A minibinder for a YdhG-like domain-containing protein

The target was a YdhG-like domain-containing protein with the sequence: MDIRKEIIGYLESLPQQKRKEIETLDNYIRELLPDCELWFLDGKDSDGKTVSNPSIGYGTQTLRYQKGKSKKFYQIGISANARGISIYIMGLKDRTYLSKKYSQDLPKASITGYCIKFKTLMDIDIVALKRALVDGINCF

The starting binder was: QESEISKKQMVDAMAEMYLDLAEDLVLEEKRKFAKSPNAKSLKKAAKKIMALLAKRFKKRMKKFFEEEEQ

Here is the predicted structure of the unmutated complex.
């Protein structure tokens, strides 16, 4: 199964405005994580039941939760939803970090723990958004 | 590049994805009840959606971390 084909199919399922915004974010993230692993989560569990919206993932981090046990997951994820776009920044150490550091710089975004949510990318200070992504990549 | 995060961080972050879906599903239920302005009925539907997704989330996290009952 080709991850790139799944991502293309997902983008084609989106309204044109949302697709353009996701493609713009894709470019930004690839600049920050050149040659990273790509992920596509279809949002379904092993029984085929929907548990989340689909998401595009970027980069790889290792979760070490028991001696000798680990799991891999993406560092940055993006997903379209009914209210706009969600960006998941999975590498941050503290669930209050994003809101404390970026709420003033991203006043039209909703920040909840590890997620930055906004209705349209047009409302977003891209410099501030890229800083938040870098912080997640650097595991602040 | 390798980075390390805790189990709790991963659970909390993945829960955000489920909450986004929950909000989408509640919005869709609002559209279904546009011709039935019973706020109690919408609250009941929202409660069922949250309970269902919480159950699916718990199952997904158990499976994601490979915790088995062997």
């Amino acid at each position: 199964m080709d991850i790139r084909k799944e991502i293309i199919g997902y983008l084609e399922s989106l309204p044109q405005q949302k697709r353009k915004e996701i493609e713009t974010l894709d470019n930004y993230i690839r600049e920050l994580l050149p040659d990273c692993e790509l992920w596509f989560l279809d949002g379904k569990d092993s029984d085929g039941k929907t548990v989340s919206n689909p998401s595009i993932g970027y980069g790889t981090q290792t979760l070490r939760y028991q001696k000798g046990k680990s799991k891999k997951f993406y560092q940055i994820g993006i997903s379209a939803n009914a209210r706009g776009i969600s960006i998941y920044i999975m590498g941050l150490k503290d669930r209050t970090y994003l809101s404390k550091k970026y709420s003033q710089d991203l006043p039209k975004a909703s920040i909840t723990g590890y997620c930055i949510k906004f209705k349209t990318l047009m409302d977003i200070d891209i410099v501030a958004l890229k800083r938040a992504l870098v912080d997640g990549i650097n595991c602040f | 590049q390798e980075s390390e995060i805790s189990k709790k961080q991963m659970v909390d972050a993945m829960a955000e994805m489920y909450l986004d879906l929950a909000e989408d599903l509640v919005l869709e239920e609002k559209r279904k009840f546009a011709k039935s302005p019973n706020a109690k009925s919408l609250k009941k539907a929202a409660k069922k959606i949250m309970a269902l997704l919480a159950k699916r989330f718990k199952k997904r996290m158990k499976k994601f971390f490979e915790e088995e009952e062997q």

All structures described here were computed models, and all outcomes were predicted from them rather than measured.

1. The mutant carrying E2S and Y18R was predicted to bind worse than the starting sequence. Serine in the binder's N-terminal loop lost the salt bridge from E2 to target R64, while arginine in helix 1 only grazed target V51, against which Y18 had rested. Either loss could have been responsible.

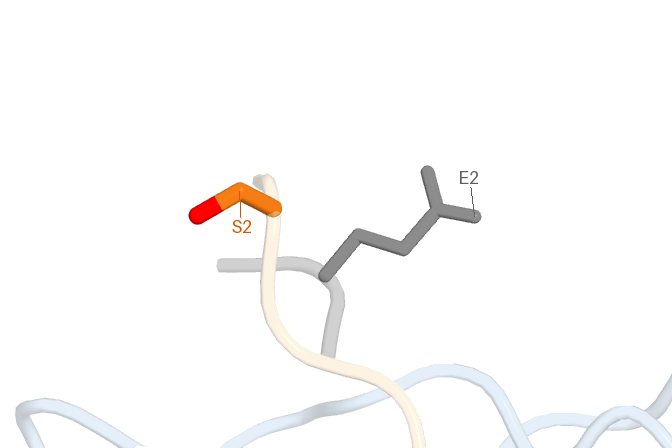
E2S, with no target residue near enough to draw; close-ups show old side chains in gray, new ones in orange and target residues in blue. In every panel, a dashed line is a polar contact in that particular model; only those that persist from model to model count as bonds in the text.

2. E69S left predicted binding about the same. Neither side chain made lasting contact with the target from this position in the binder's C-terminal tail, and the parent sequence was retained.

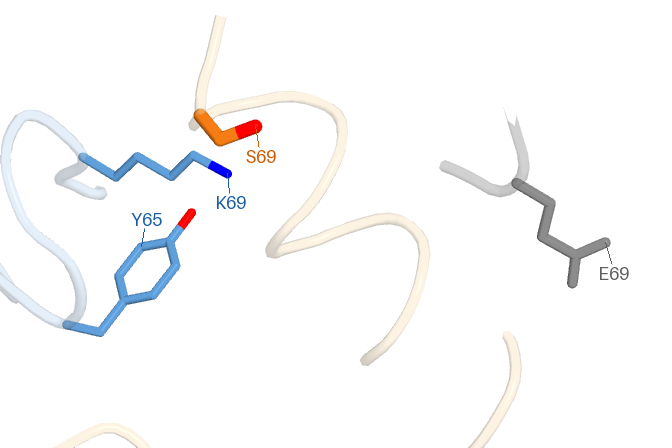
E69S beside target Y65 and K69.

3. Together, L53E and F65Y were predicted to impair binding. In helix 2, glutamate gave up the leucine's faint contact with target T50. The new tyrosine stayed against target Y65 but lost the phenylalanine's backbone hydrogen bond to it and its packing with target L63. Both replacements added polarity, and their effects could not be separated here.

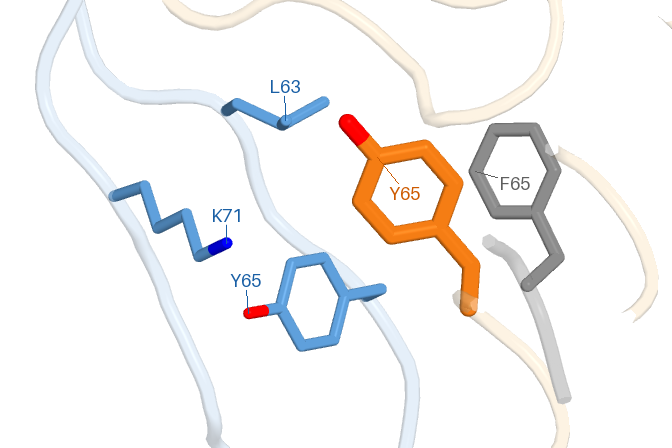
Binder F65Y with target L63, Y65 and K71.

4. Predicted binding was weaker with E16L and E66Q. In helix 1, E16 had lain against target Y88, T112 and C115 and hydrogen-bonded to T112 and the Y114 backbone. Leucine, whose side chain cannot form such bonds, kept only the packing with T112. Glutamine in helix 2 also lost the salt bridge to target K71.

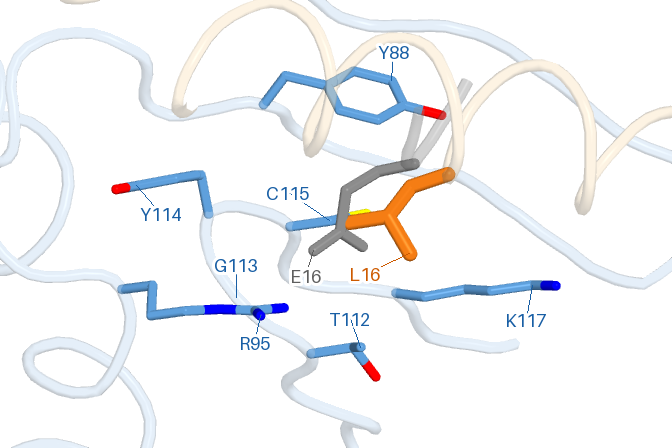
E16L among target Y88, T112, Y114 and C115.

5. The pair I5M and E66D was predicted to improve binding, and this mutant became the parent sequence. In the N-terminal loop, I5 had touched target L63 and G91, whereas the longer, more flexible methionine reached M90, G91 and Y114. Binder Q1 gained hydrogen bonds to target Q75 and the backbones of T62 and I137. Since D66 lost the salt bridge to target K71, a better-seated loop seemed the likelier explanation, although neither replacement was tested alone.

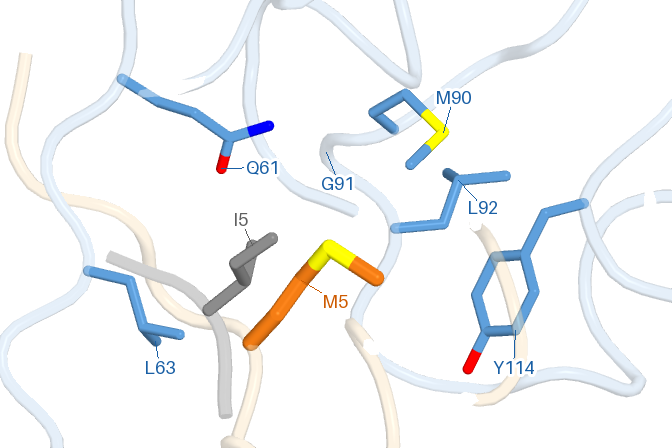
I5M near target L63, M90, G91 and Y114.

6. With L21A, the mutant was predicted to bind about as well as the new parent sequence. Leucine in helix 1 had covered target T50, V51 and S52, while alanine reached only S52. The extra packing apparently contributed little.

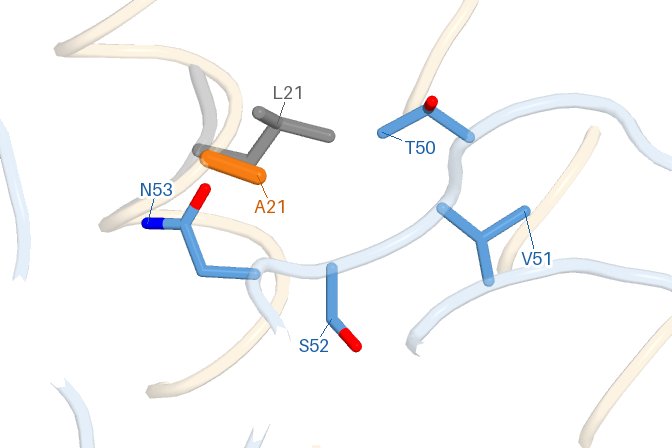
L21A facing target T50, V51, S52 and N53.

7. Q9F made predicted binding much weaker. The helix 1 glutamine had hydrogen-bonded to the backbone of target K93. Phenylalanine lay against target L92, K93 and Y114 but could not supply that bond, and binder Q1 and S3 lost their backbone pairing with target T62. The ring may have disturbed the N-terminal loop as well as removing a polar anchor.

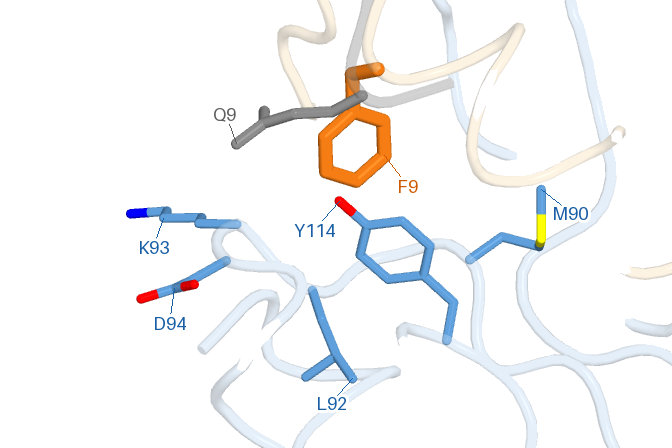
Q9F beside target L92, K93 and Y114.

8. The mutant combining M10T and R56E was predicted to bind much worse. The shorter threonine in helix 1 kept target L63 and hydrogen-bonded to the R64 backbone, but no longer reached F73. In helix 2, R56 had lain along target K49 and V51 and bonded to the T50 backbone; reversing its charge removed all these contacts. Binder Q1 lost its hydrogen bonds too, so no single cause stood out.

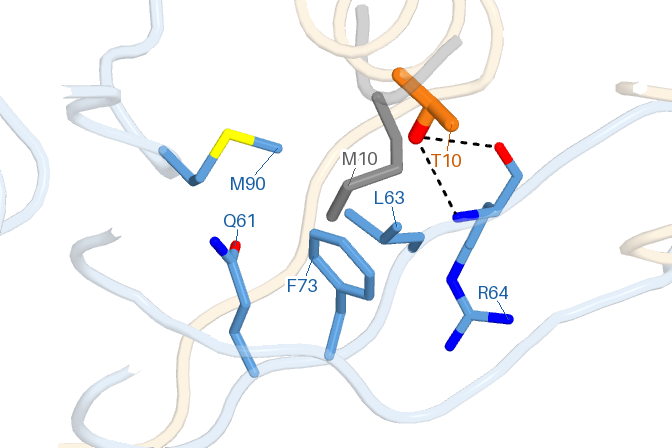
M10T with target L63, R64 and F73.

9. E16D with E68Y was predicted to impair binding severely. Aspartate kept the bond to the target Y114 backbone but lost Y88 and T112, suggesting that the same charge on a shorter side chain was insufficient. The tyrosine in the tail found target K69, while binder Q1 lost its hydrogen bonds. Neither replacement could be blamed alone.

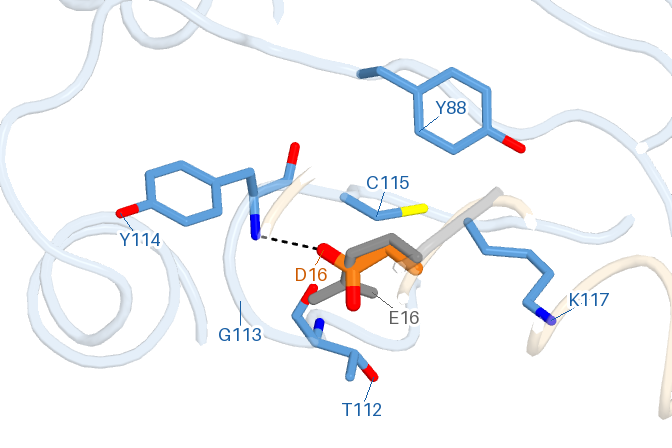
E16D near target Y88, T112, Y114 and C115.

10. When S3K accompanied L21A, predicted binding was weaker. In the N-terminal loop, lysine exchanged the serine's hydrogen bond to target Q61 for bonds to the backbones of M90, G91 and L92. Meanwhile binder E4 lost target K93 and C139, and binder M5 lost target M90. Because L21A alone had been neutral, the lysine probably caused the decline, perhaps by displacing its neighbors.

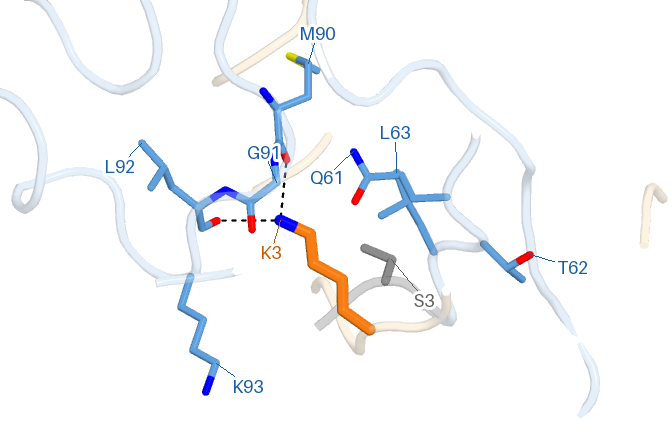
S3K among target Q61, T62, M90, G91 and L92.

11. Q1N and D66S made no appreciable difference to predicted binding. The N-terminal asparagine kept the backbone pairing with target T62 but lost the bonds to Q75 and I137, which suggested that those were dispensable. Serine at the end of helix 2 merely brushed target Y65.

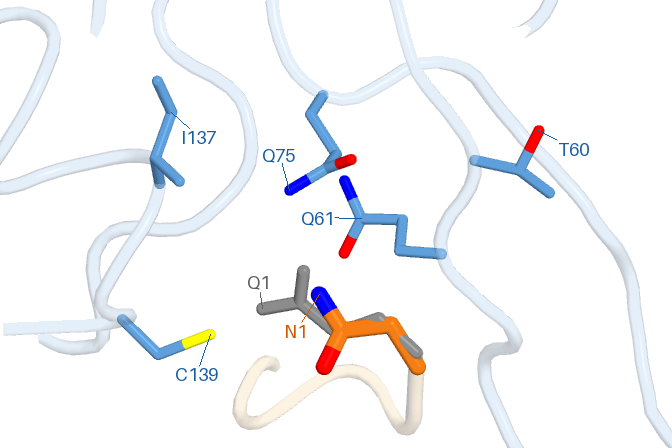
Q1N near target Q61, Q75 and I137.

12. Predicted binding held steady with E2D and L21R. Aspartate preserved the loop's salt bridge to target R64. Arginine covered the same target residues as the leucine and added a hydrogen bond to N53, but binder R56 lost its bond to target T50. Gains and losses may have balanced.

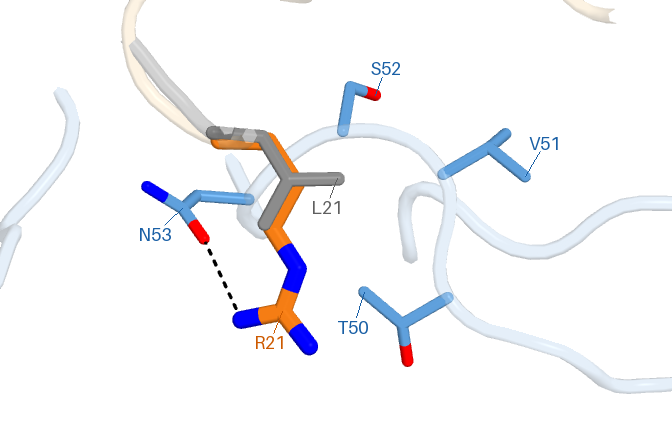
L21R against target T50, V51, S52 and N53.

13. F65Y on its own was predicted to impair binding greatly. The binder's tyrosine still touched target L63 and Y65, but the backbone hydrogen bond to the latter disappeared, as in mutant 3. The N-terminal loop also rearranged, breaking the hydrogen bonds of Q1. The added hydroxyl seemed poorly accommodated at this largely nonpolar site, although the local contacts hardly explained so large an effect.

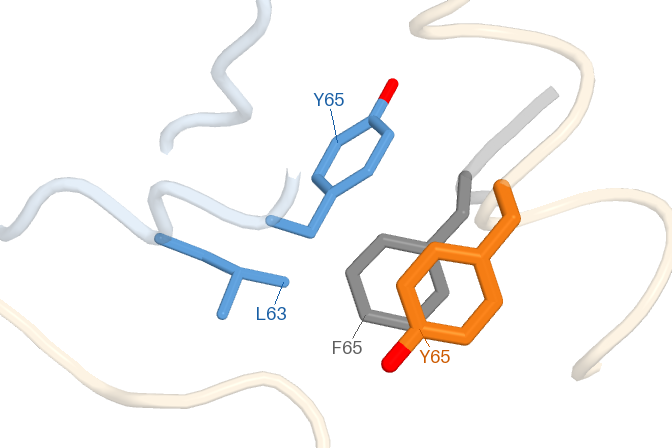
Binder F65Y against target L63 and Y65.

14. For E4D with M14K, predicted binding was much weaker. Loop residue 4 left target K93 and C139 for a salt bridge with R64, and binder Q1 lost its hydrogen bonds. In helix 1, lysine abandoned the methionine's contact with target F73. A charged side chain plausibly suited that aromatic surface poorly, but the altered loop could also have mattered.

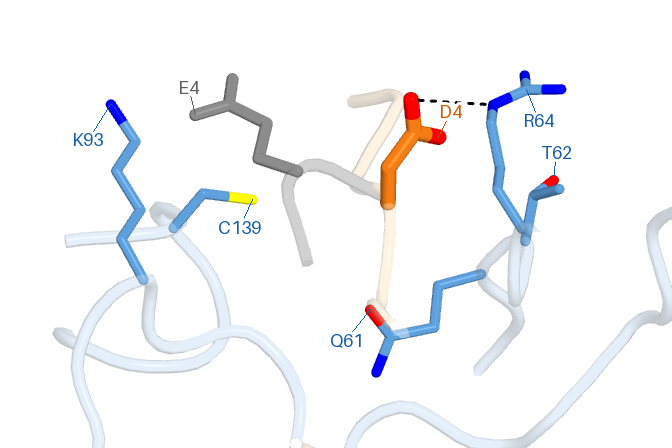
E4D with target R64, K93 and C139.

15. The E23M mutant was predicted to bind much like the parent sequence. Methionine in helix 1 still lay against target R83 but could not form the glutamate's salt bridge, implying that this charge pair was not essential.

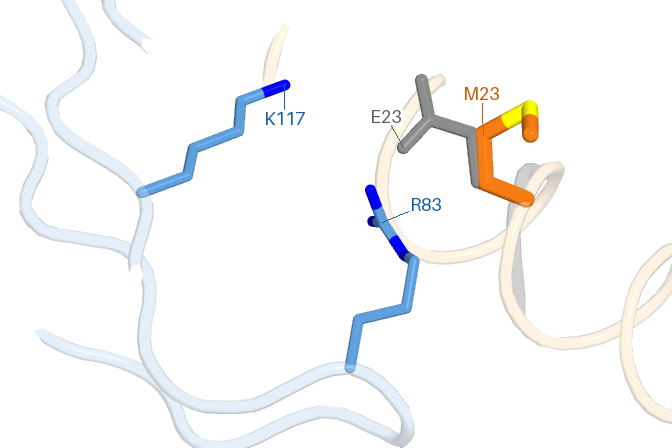
E23M beside target R83 and K117.

16. A13F and E16N gave a mutant that was predicted to bind worse. The small helix 1 alanine had fitted against target M90 and Y114; phenylalanine instead met F73, Y74, Y88 and M90, and the binder shifted on the target. Asparagine kept only target Y88, losing the hydrogen bonds to T112 and Y114. Crowding by the ring, the missing bonds or both could have accounted for the result.

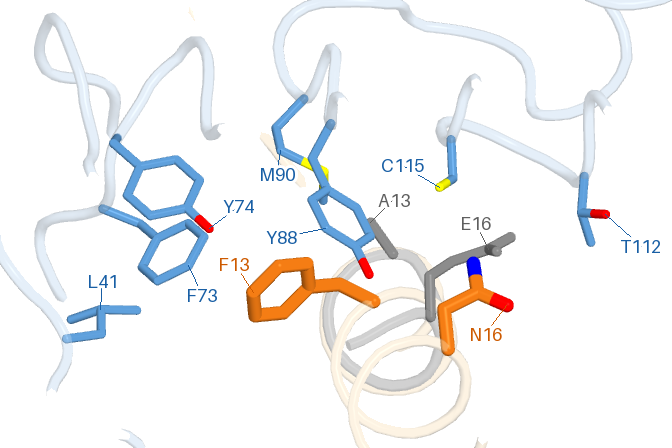
A13F and E16N among target F73, Y74, Y88, M90 and T112.

17. Predicted binding was stronger with Y18M, which joined I5M and E66D in the parent sequence. Methionine in helix 1 kept the tyrosine's contact with target V51, and in helix 2, F57 settled against V51 and K63 against target S46, although binder E16 and D20 lost some packing. The slimmer side chain may have let both helices fit this target loop better. The F57 contact was not a sufficient explanation, since it had also appeared in mutant 1.

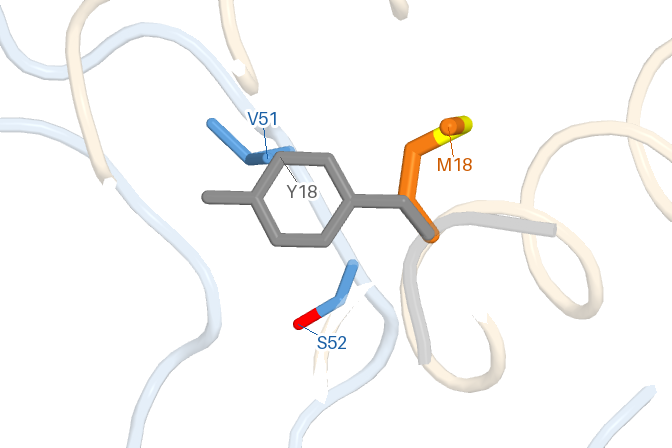
Y18M next to target V51 and S52.

18. L27Y left predicted binding essentially unchanged. The helix 1 leucine had only skimmed target A82 and R83. Tyrosine made fuller contact with R83, but binder E23 lost its packing there, so one contact may simply have replaced another.

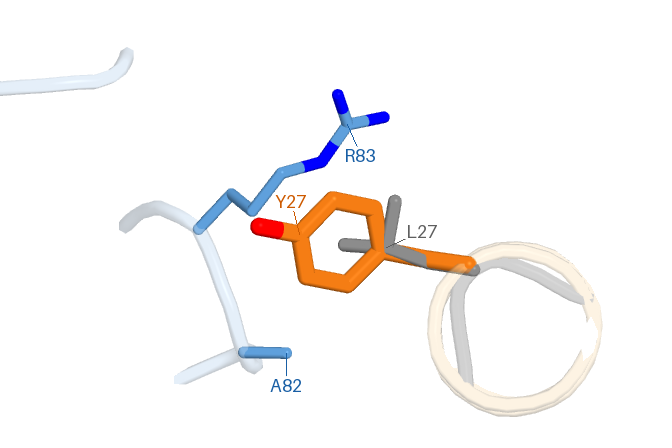
L27Y beside target A82 and R83.

19. Introduced alone, S3K was predicted to impair binding. Lysine kept the bonds to target Q61 and T62 and added others to the backbones of R64 and G91. As in mutant 10, however, binder E4 lost target K93 and C139, and binder M5 lost target M90. The repeated pattern suggested that a long side chain here gained its contacts at the expense of the rest of the loop.

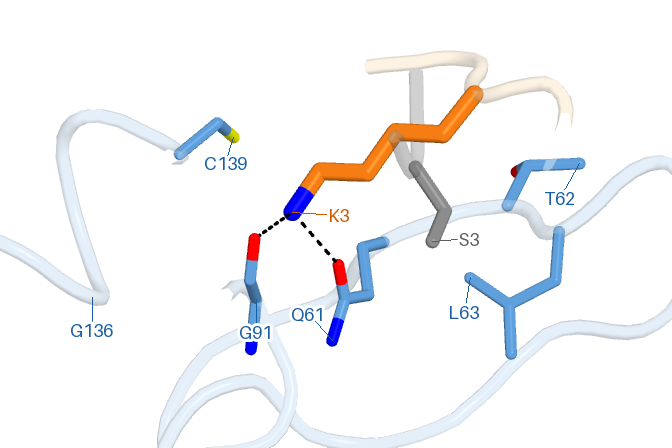
S3K with target Q61, T62, L63, G91 and C139.

The best design was mutant 17, which carried I5M, Y18M and E66D and was predicted to bind much better than the starting binder. Its sequence was: QESEMSKKQMVDAMAEMMLDLAEDLVLEEKRKFAKSPNAKSLKKAAKKIMALLAKRFKKRMKKFFDEEEQ

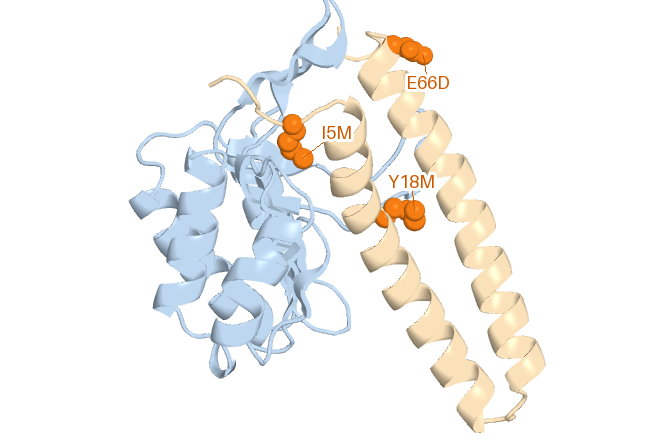
The final complex, with the target in pale blue, the binder in pale orange and side chains that differ from the start as orange spheres.

Overall, the predictions favored a nonpolar face on helix 1, with M10, M14 and M17 around target F73, a small A13 against target M90 and Y114, and methionine at position 18 against target V51. Polar contacts bordered this face: binder Q9 bonded to the target K93 backbone, E16 to target T112 and Y114, and the untested D20 and D24 to target residues including K117 and N53. Helix 2 supplied R56 near target T50 and F65 against target L63 and Y65. The favored N-terminal loop paired its backbone with target T62, kept a small serine at position 3 and placed M5 against target M90 and Y114.

The predictions argued most directly against lysine at binder position 3, phenylalanine at 9 and tyrosine at 65. Every mutant that replaced M10, A13, M14, E16 or R56 was also predicted to bind worse, though each carried a second replacement. Binder positions 1, 21, 23, 27 and 69 tolerated the replacements tried, and new contacts generally did not pay when they cost the N-terminal loop its hold on target T62 or M90.